# Tuning a minibinder against a Streptomyces maturase-domain protein

The target was a group II intron maturase-specific domain-containing protein from Streptomyces.

Target sequence: MVHLDEGFDFLGFNIRKYSGKTLIKPSKEAVKRITETVREMTRSLCQAPTTEVIRHLNPAIKGWSTYYRGAVSSEIFASLDHYMWKRMWRWAVRRHPRKSKQWILDKYWGKYLYPARKDSWVFGDKETGKYLCKFAWTRITRHIPVKGTVVQG

Starting binder sequence: DELEEDRRAFMRFGEEYFDELIERFDESRDDGLSEEERARIRAKLMKSFRRFIRDELRGGDDDDD

Backbone model:
């Protein structure tokens, strides 16, 4: 039997005991799997319309974030949103090798939910209004603390 | 020069983008983020972003396998 202080993986979660409390977070393999899925999708869709890329990625983002929202830290979601930005940036640059960096930012990032949501830099398709979801938009439910997180009394 | 202007533009973008991202995470939690958590997350993201942009401006990162 594995002692909870040592941690173990089960069903896509890492489970460990810390300071007398059980901590649950996405496993390292779960994080690797979503980043690999995104990498594979963006590479296979390198010549696809922006709307097709969005259509394929949004279910992956929503599915992962919904599954893990009870066990995820803000740092994990922030890191994944940063990873998404890097993948979409490379996808966009490869399609426009002779355009300036500012042109590419202005073409693919903008305000799709303004003024209801004040996000100025959302990846999307300006002609159709379709946009890529962010992990940050999924509400993090009350969760078992991860390292560095304080449980309120 | 053109490279320096690009770098400055990306750094302004990065500051806006990560500040917005951190606000969304602050809103996504019942008790929000402490100032210490905000600073730590922002510093980590900006460090990663600066490294990424430095590589992109030198000729781009080639992600082919």
């Amino acid at each position: 039997m594995v002692h909870l202080d040592e941690g173990f993986d089960f069903l896509g979660f890492n489970i460990r005991k810390y300071s007398g409390k059980t901590l649950i977070k996405p496993s390292k393999e779960a994080v690797k799997r979503i980043t690999e899925t995104v990498r594979e999708m963006t590479r296979s869709l390198c010549q696809a319309p922006t709307t097709e890329v969005i259509r394929h990625l949004n279910p992956a983002i929503k599915g992962w974030s919904t599954y893990y929202r009870g066990a995820v830290s803000s740092e994990i979601f922030a890191s994944l949103d940063h990873y998404m930005w890097k993948r979409m940036w490379r996808w966009a640059v490869r399609r426009h090798p002779r355009k300036s960096k500012q042109w590419i930012l202005d073409k693919y990032w903008g305000k799709y939910l303004y003024p209801a949501r004040k996000d100025s830099w959302v990846f999307g398709d300006k002609e159709t209004g379709k946009y890529l979801c962010k992990f940050a938009w999924t509400r993090i439910t009350r969760h078992i603390p991860v390292k560095g997180t304080v449980v309120q009394g | 020069d053109e490279l320096e202007e690009d770098r400055r533009a990306f750094m302004r973008f990065g500051e806006e983008y990560f500040d917005e991202l951190i606000e969304r995470f602050d809103e996504s939690r019942d008790d929000g983020l402490s100032e210490e958590e905000r600073a730590r997350i922002r510093a980590k993201l900006m460090k990663s972003f600066r490294r990424f942009i430095r590589d992109e401006l030198r000729g781009g990162d080639d992600d082919d396998d």

All structures here were computer models, and all binding outcomes were predictions drawn from them rather than measurements.

## The surface around target H82 and W85

The first trial, F49→H/E56→D, gave predicted binding on par with the starting design. In binder helix 2, F49 had rested against target H82 and W85, whereas histidine reached only W85. The shorter acid at position 56 left target W89 and exchanged a salt bridge with R90 for one with K101. Neither mutation was kept.

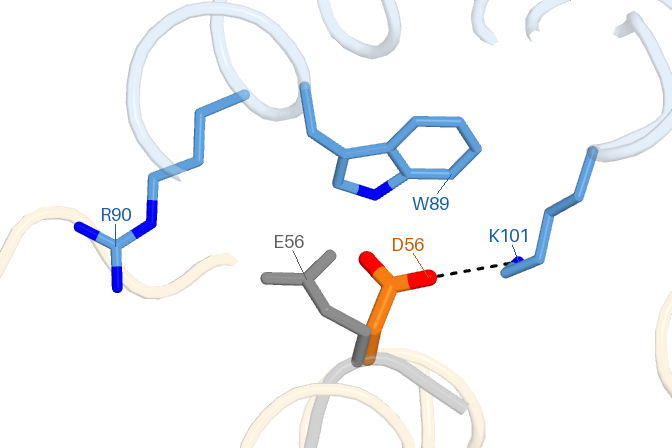
Binder E56→D, with the old side chain gray, the new one orange, and target W89, R90 and K101 blue. Each close-up shows one of several predicted models, with close polar atoms joined by dashes; the text follows the consensus of the predictions, so the two can differ.

When the binder took on S48→D, its modelled engagement with the target was enhanced. This helix 2 serine had hydrogen-bonded to target H82. Aspartate preserved that bond and added a salt bridge to target K86, the likely source of the gain, although binder D31 also picked up target R142. This became the best design so far.

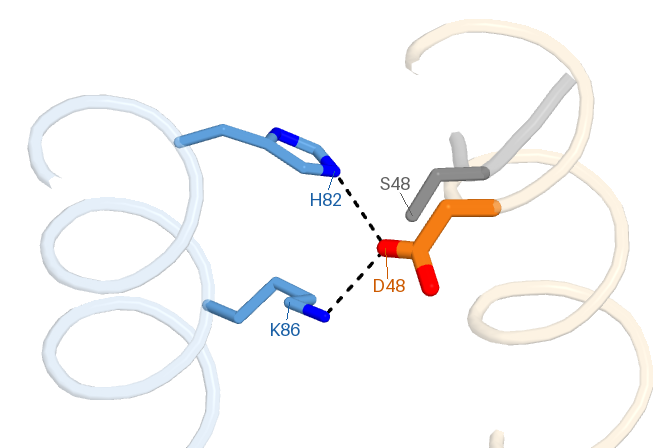
Binder S48→D beside target H82 and K86.

The F13→Y variant showed poorer predicted binding than the best design so far and was dropped. In helix 1, F13 had nestled among target W85, L105 and W121. Tyrosine formed a hydrogen bond to target Q102 but lost W85, suggesting that the polar contact did not repay the lost aromatic packing.

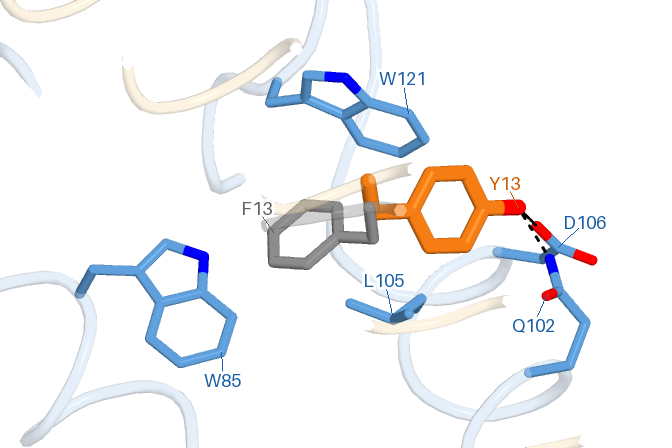
Binder F13→Y among target W85, Q102, L105 and W121.

For binding to the target, L45→V/D61→W was computed to be harmful, and the pair was discarded. Valine, shorter than leucine, no longer reached target H82 from helix 2, and binder F18 and L21 lost that residue too. In the tail, where D61 had lacked a stable partner, tryptophan lay against target K86 and R90. That addition apparently could not offset the losses around H82.

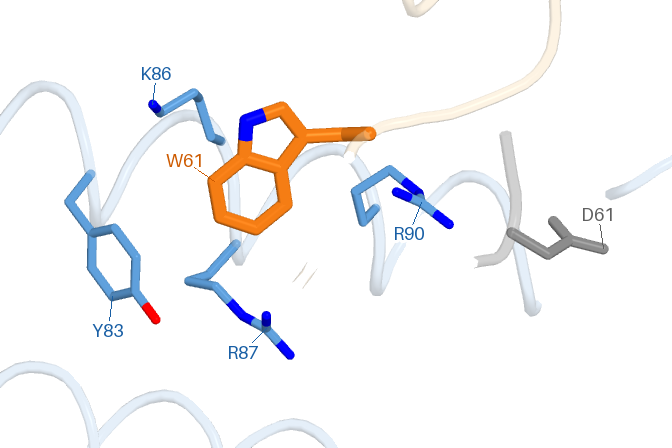
Binder D61→W near target K86 and R90, with the old binder overlaid on the new pose.

The F13→L/Y17→T variant was predicted to associate far less readily than the best design so far and was set aside. Both helix 1 rings had leaned on target W85, and Y17 had also hydrogen-bonded to the backbone of target D81. The variant could not be placed reliably, so its contacts were unknown. Smaller side chains plausibly left this aromatic patch poorly covered.

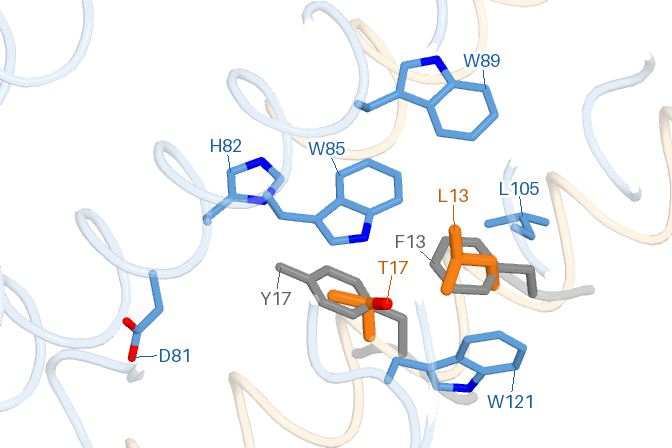
Binder F13→L/Y17→T with target D81, W85, L105 and W121.

After D48→F/D63→E, expected affinity was sharply reduced, and neither mutation was retained. No trustworthy binding arrangement emerged. Phenylalanine could not supply D48's hydrogen bond to target H82 or its salt bridge to K86. Since binder D63, in the tail, had only grazed target R90, position 48 seemed the likelier cause, though the trial did not separate them.

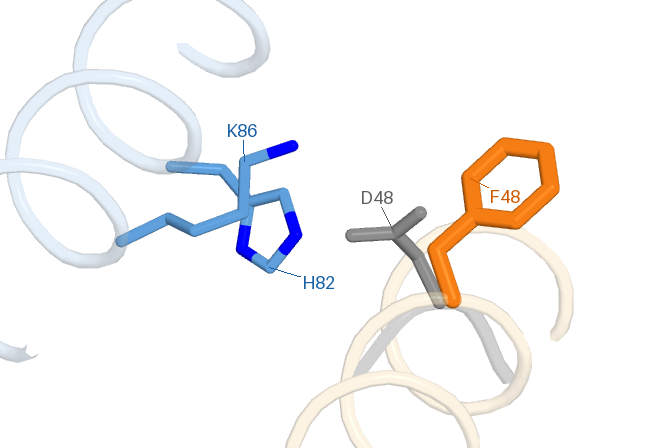
Binder D48→F next to target H82 and K86.

## The flanks, from target Q102 and S120 to A78

The A9→M/E20→Q variant was expected to bind far more strongly than the best design so far, and it took over that role. In helix 1, alanine had scarcely reached target Q102, while methionine lay along both K101 and Q102. Glutamine still hydrogen-bonded to target S120 but removed a negative charge from beside target D119. Fuller packing, relief of repulsion or both could have produced the gain.

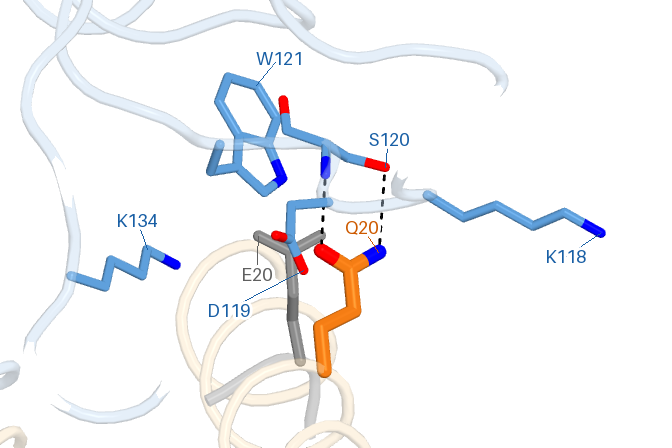
Binder E20→Q beside target D119, S120 and W121.

With D30→E/L45→M, modelled engagement was badly impaired, so the pair was rejected. In the loop between the binder's helices, D30 had been paired with target K147, whereas glutamate merely brushed I140, T141 and R142. Methionine lost L45's contact with target H82 and hardly met A78. Both mutations looked conservative, but similar chemistry did not ensure a similar fit.

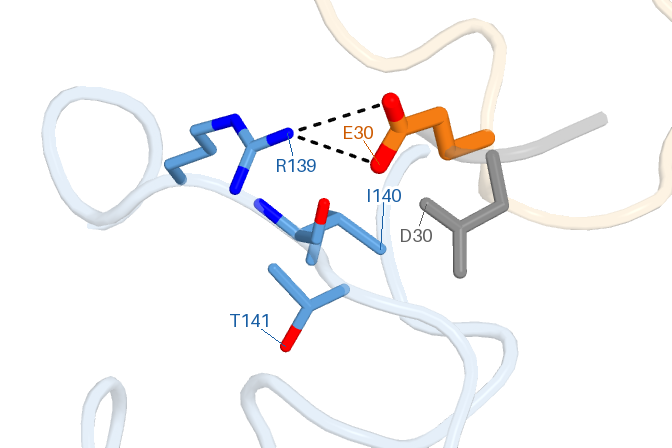
Binder D30→E near target R139, I140 and T141, with the old binder overlaid on the new pose.

The M9→S/F13→Y variant showed much poorer computed binding and went no further. Serine hydrogen-bonded to target Q102 but gave up methionine's packing against K101. Tyrosine again lost target W85, as it had when tried alone. New hydrogen bonds from binder D6 to the target backbone seemed a poor substitute for that packing.

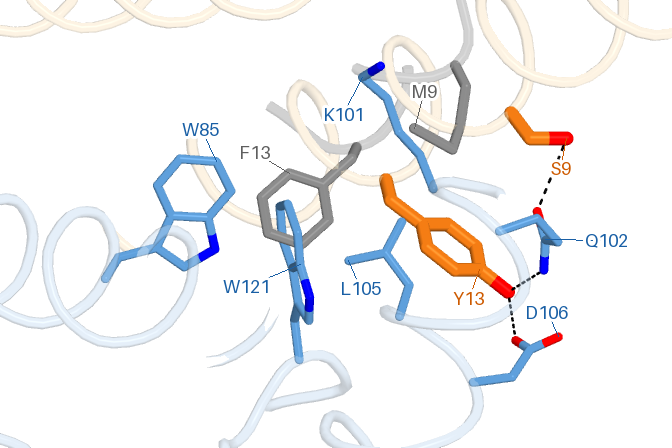
Binder M9→S/F13→Y with target W85, K101, Q102, L105 and W121.

The pair L21→Y/I41→R was very harmful to predicted binding and was abandoned. In helix 1, tyrosine kept leucine's contact with target A78 but lost D81. In helix 2, arginine turned packing against target E75 into a salt bridge. The binder shifted, perhaps to accommodate the bulkier side chains, separating its Q20 from target S120 and its R24 from target W137.

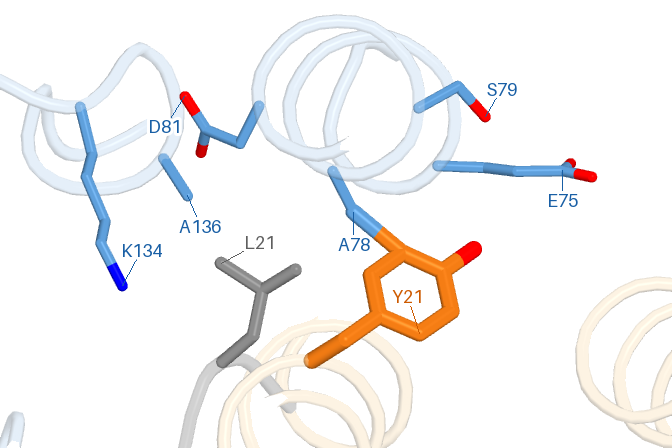
Binder L21→Y near target A78, D81 and K134.

The F10→Q/R24→K variant was modelled as associating much less readily than the best design so far and was not adopted. In helix 1, F10 had touched target W85, W89 and K101, while R24 had lain against target A136 and W137. Without a dependable model of the new complex, the cause stayed uncertain, but replacing a ring between tryptophans with a polar amide was a reasonable suspect.

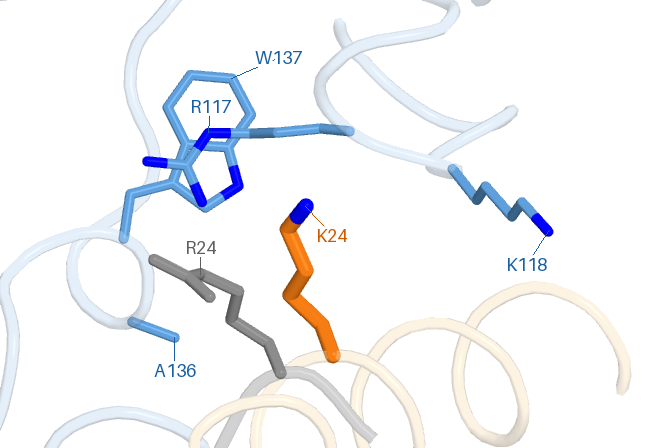
Binder R24→K with target R117, A136 and W137.

Following Q20→A/R24→I, predicted affinity fell steeply, and both mutations were left behind. Alanine could not make glutamine's hydrogen bonds to target S120, and binder E16 lost its bond there as well. Isoleucine held on to target A136 but not W137. Either loss could have mattered.

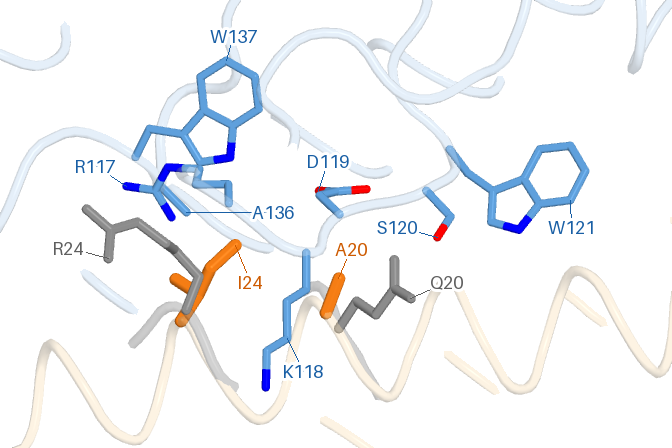
Binder Q20→A/R24→I near target D119, S120, A136 and W137.

## The target's A136 to R142 stretch and its W89 patch

The D31→N variant was expected to bind about as well as the best design so far and was not carried forward. Neutralizing this loop aspartate reduced its salt bridge with target R142 to a glancing touch. The bridge therefore appeared to contribute little, as is common for charge pairs exposed to water.

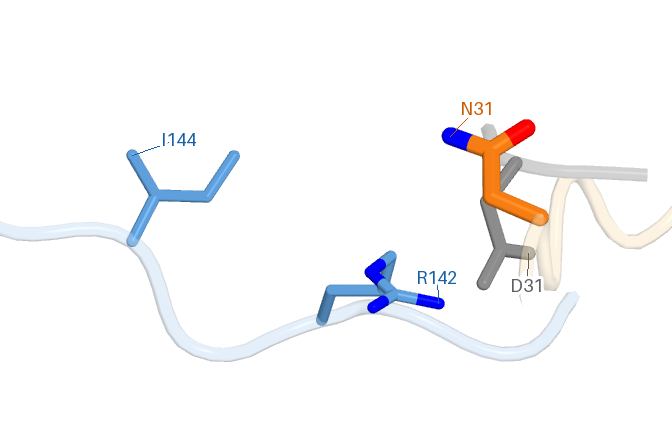
Binder D31→N beside target R142 and I144.

Once the binder took on F25→L/E56→F, its predicted engagement was enhanced, making this the best design so far. Near the end of helix 1, leucine maintained contact with target S74 and A78 and added A136. In helix 2, phenylalanine surrendered the salt bridge to target R90 but kept W89 and gained V93 and K101, whose nonpolar surfaces could suit a ring. Binder D6 also formed a salt bridge with target K101. Neither mutation could be credited separately.

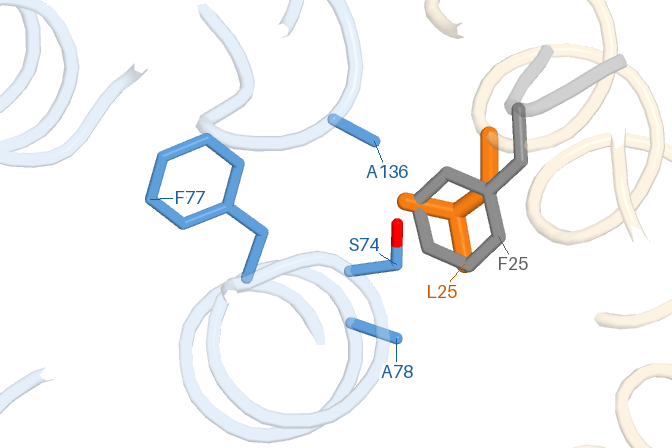
Binder F25→L among target S74, F77, A78 and A136.

The S28→N variant showed essentially unchanged computed binding, so serine stayed. At the end of helix 1, both residues made the same backbone-to-backbone hydrogen bond with target I140. Asparagine also bonded to the backbone of target A136 and touched W137 and R139. The contacts did not explain why these additions brought no benefit.

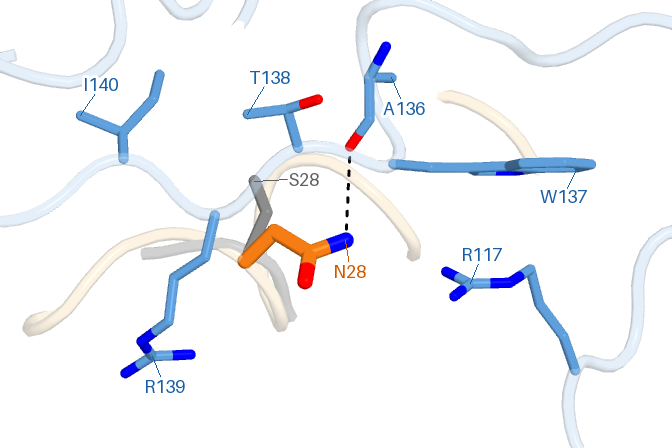
Binder S28→N with target A136, W137, R139 and I140.

For predicted binding, E16→D/R24→E was inconsequential, and this helix 1 pair was not kept. Aspartate retained the hydrogen bond to target W121 but lost the one to S120. Reversing the charge at position 24 traded a salt bridge with target D119 for one with R117, while leaving like charges close together at D119. Packing against target W137 survived and may have mattered more than the sign of the charge.

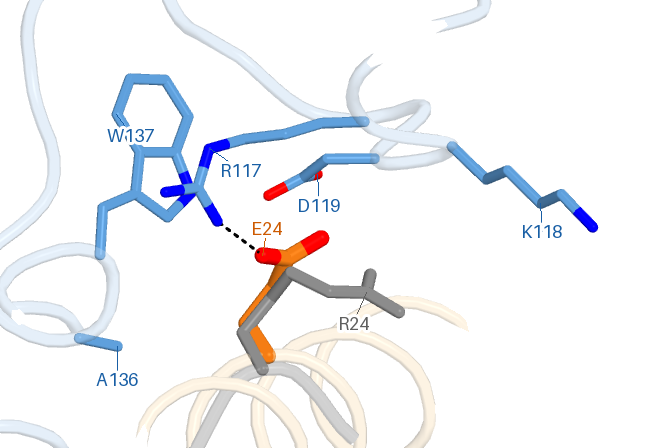
Binder R24→E near target R117, D119 and W137.

## The whole interface

The best design overall carried A9→M/E20→Q/F25→L/S48→D/E56→F. It was predicted to bind far better than the starting design, through a confidently modelled interface.

Final binder sequence: DELEEDRRMFMRFGEEYFDQLIERLDESRDDGLSEEERARIRAKLMKDFRRFIRDFLRGGDDDDD

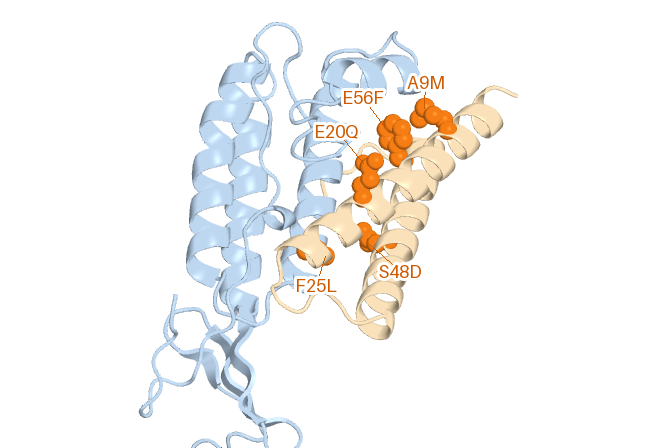
The final complex, with the target pale blue, the binder pale orange and the side chains that differ from the start as orange spheres.

The predictions favored a binder that covered target W85, W89 and W121 with aromatic side chains, here F10, F13, Y17, F52 and F56. The clearest single-position preferences were phenylalanine over tyrosine at 13, and aspartate over serine at 48, facing target H82 and K86. Paired mutations pointed to a long nonpolar residue at binder position 9, a neutral hydrogen-bonding one at 20 beside target D119 and S120, and leucines at 21, 25 and 45. Binder position 24 tolerated either charge in variants that still reached target W137.

The predictions disfavored variants that stripped the rings from binder positions 10, 13 and 17, loosened the fit of position 45 against target H82, or broke Q20's hydrogen bonds to target S120. Extra polar contacts elsewhere did not make up for such losses.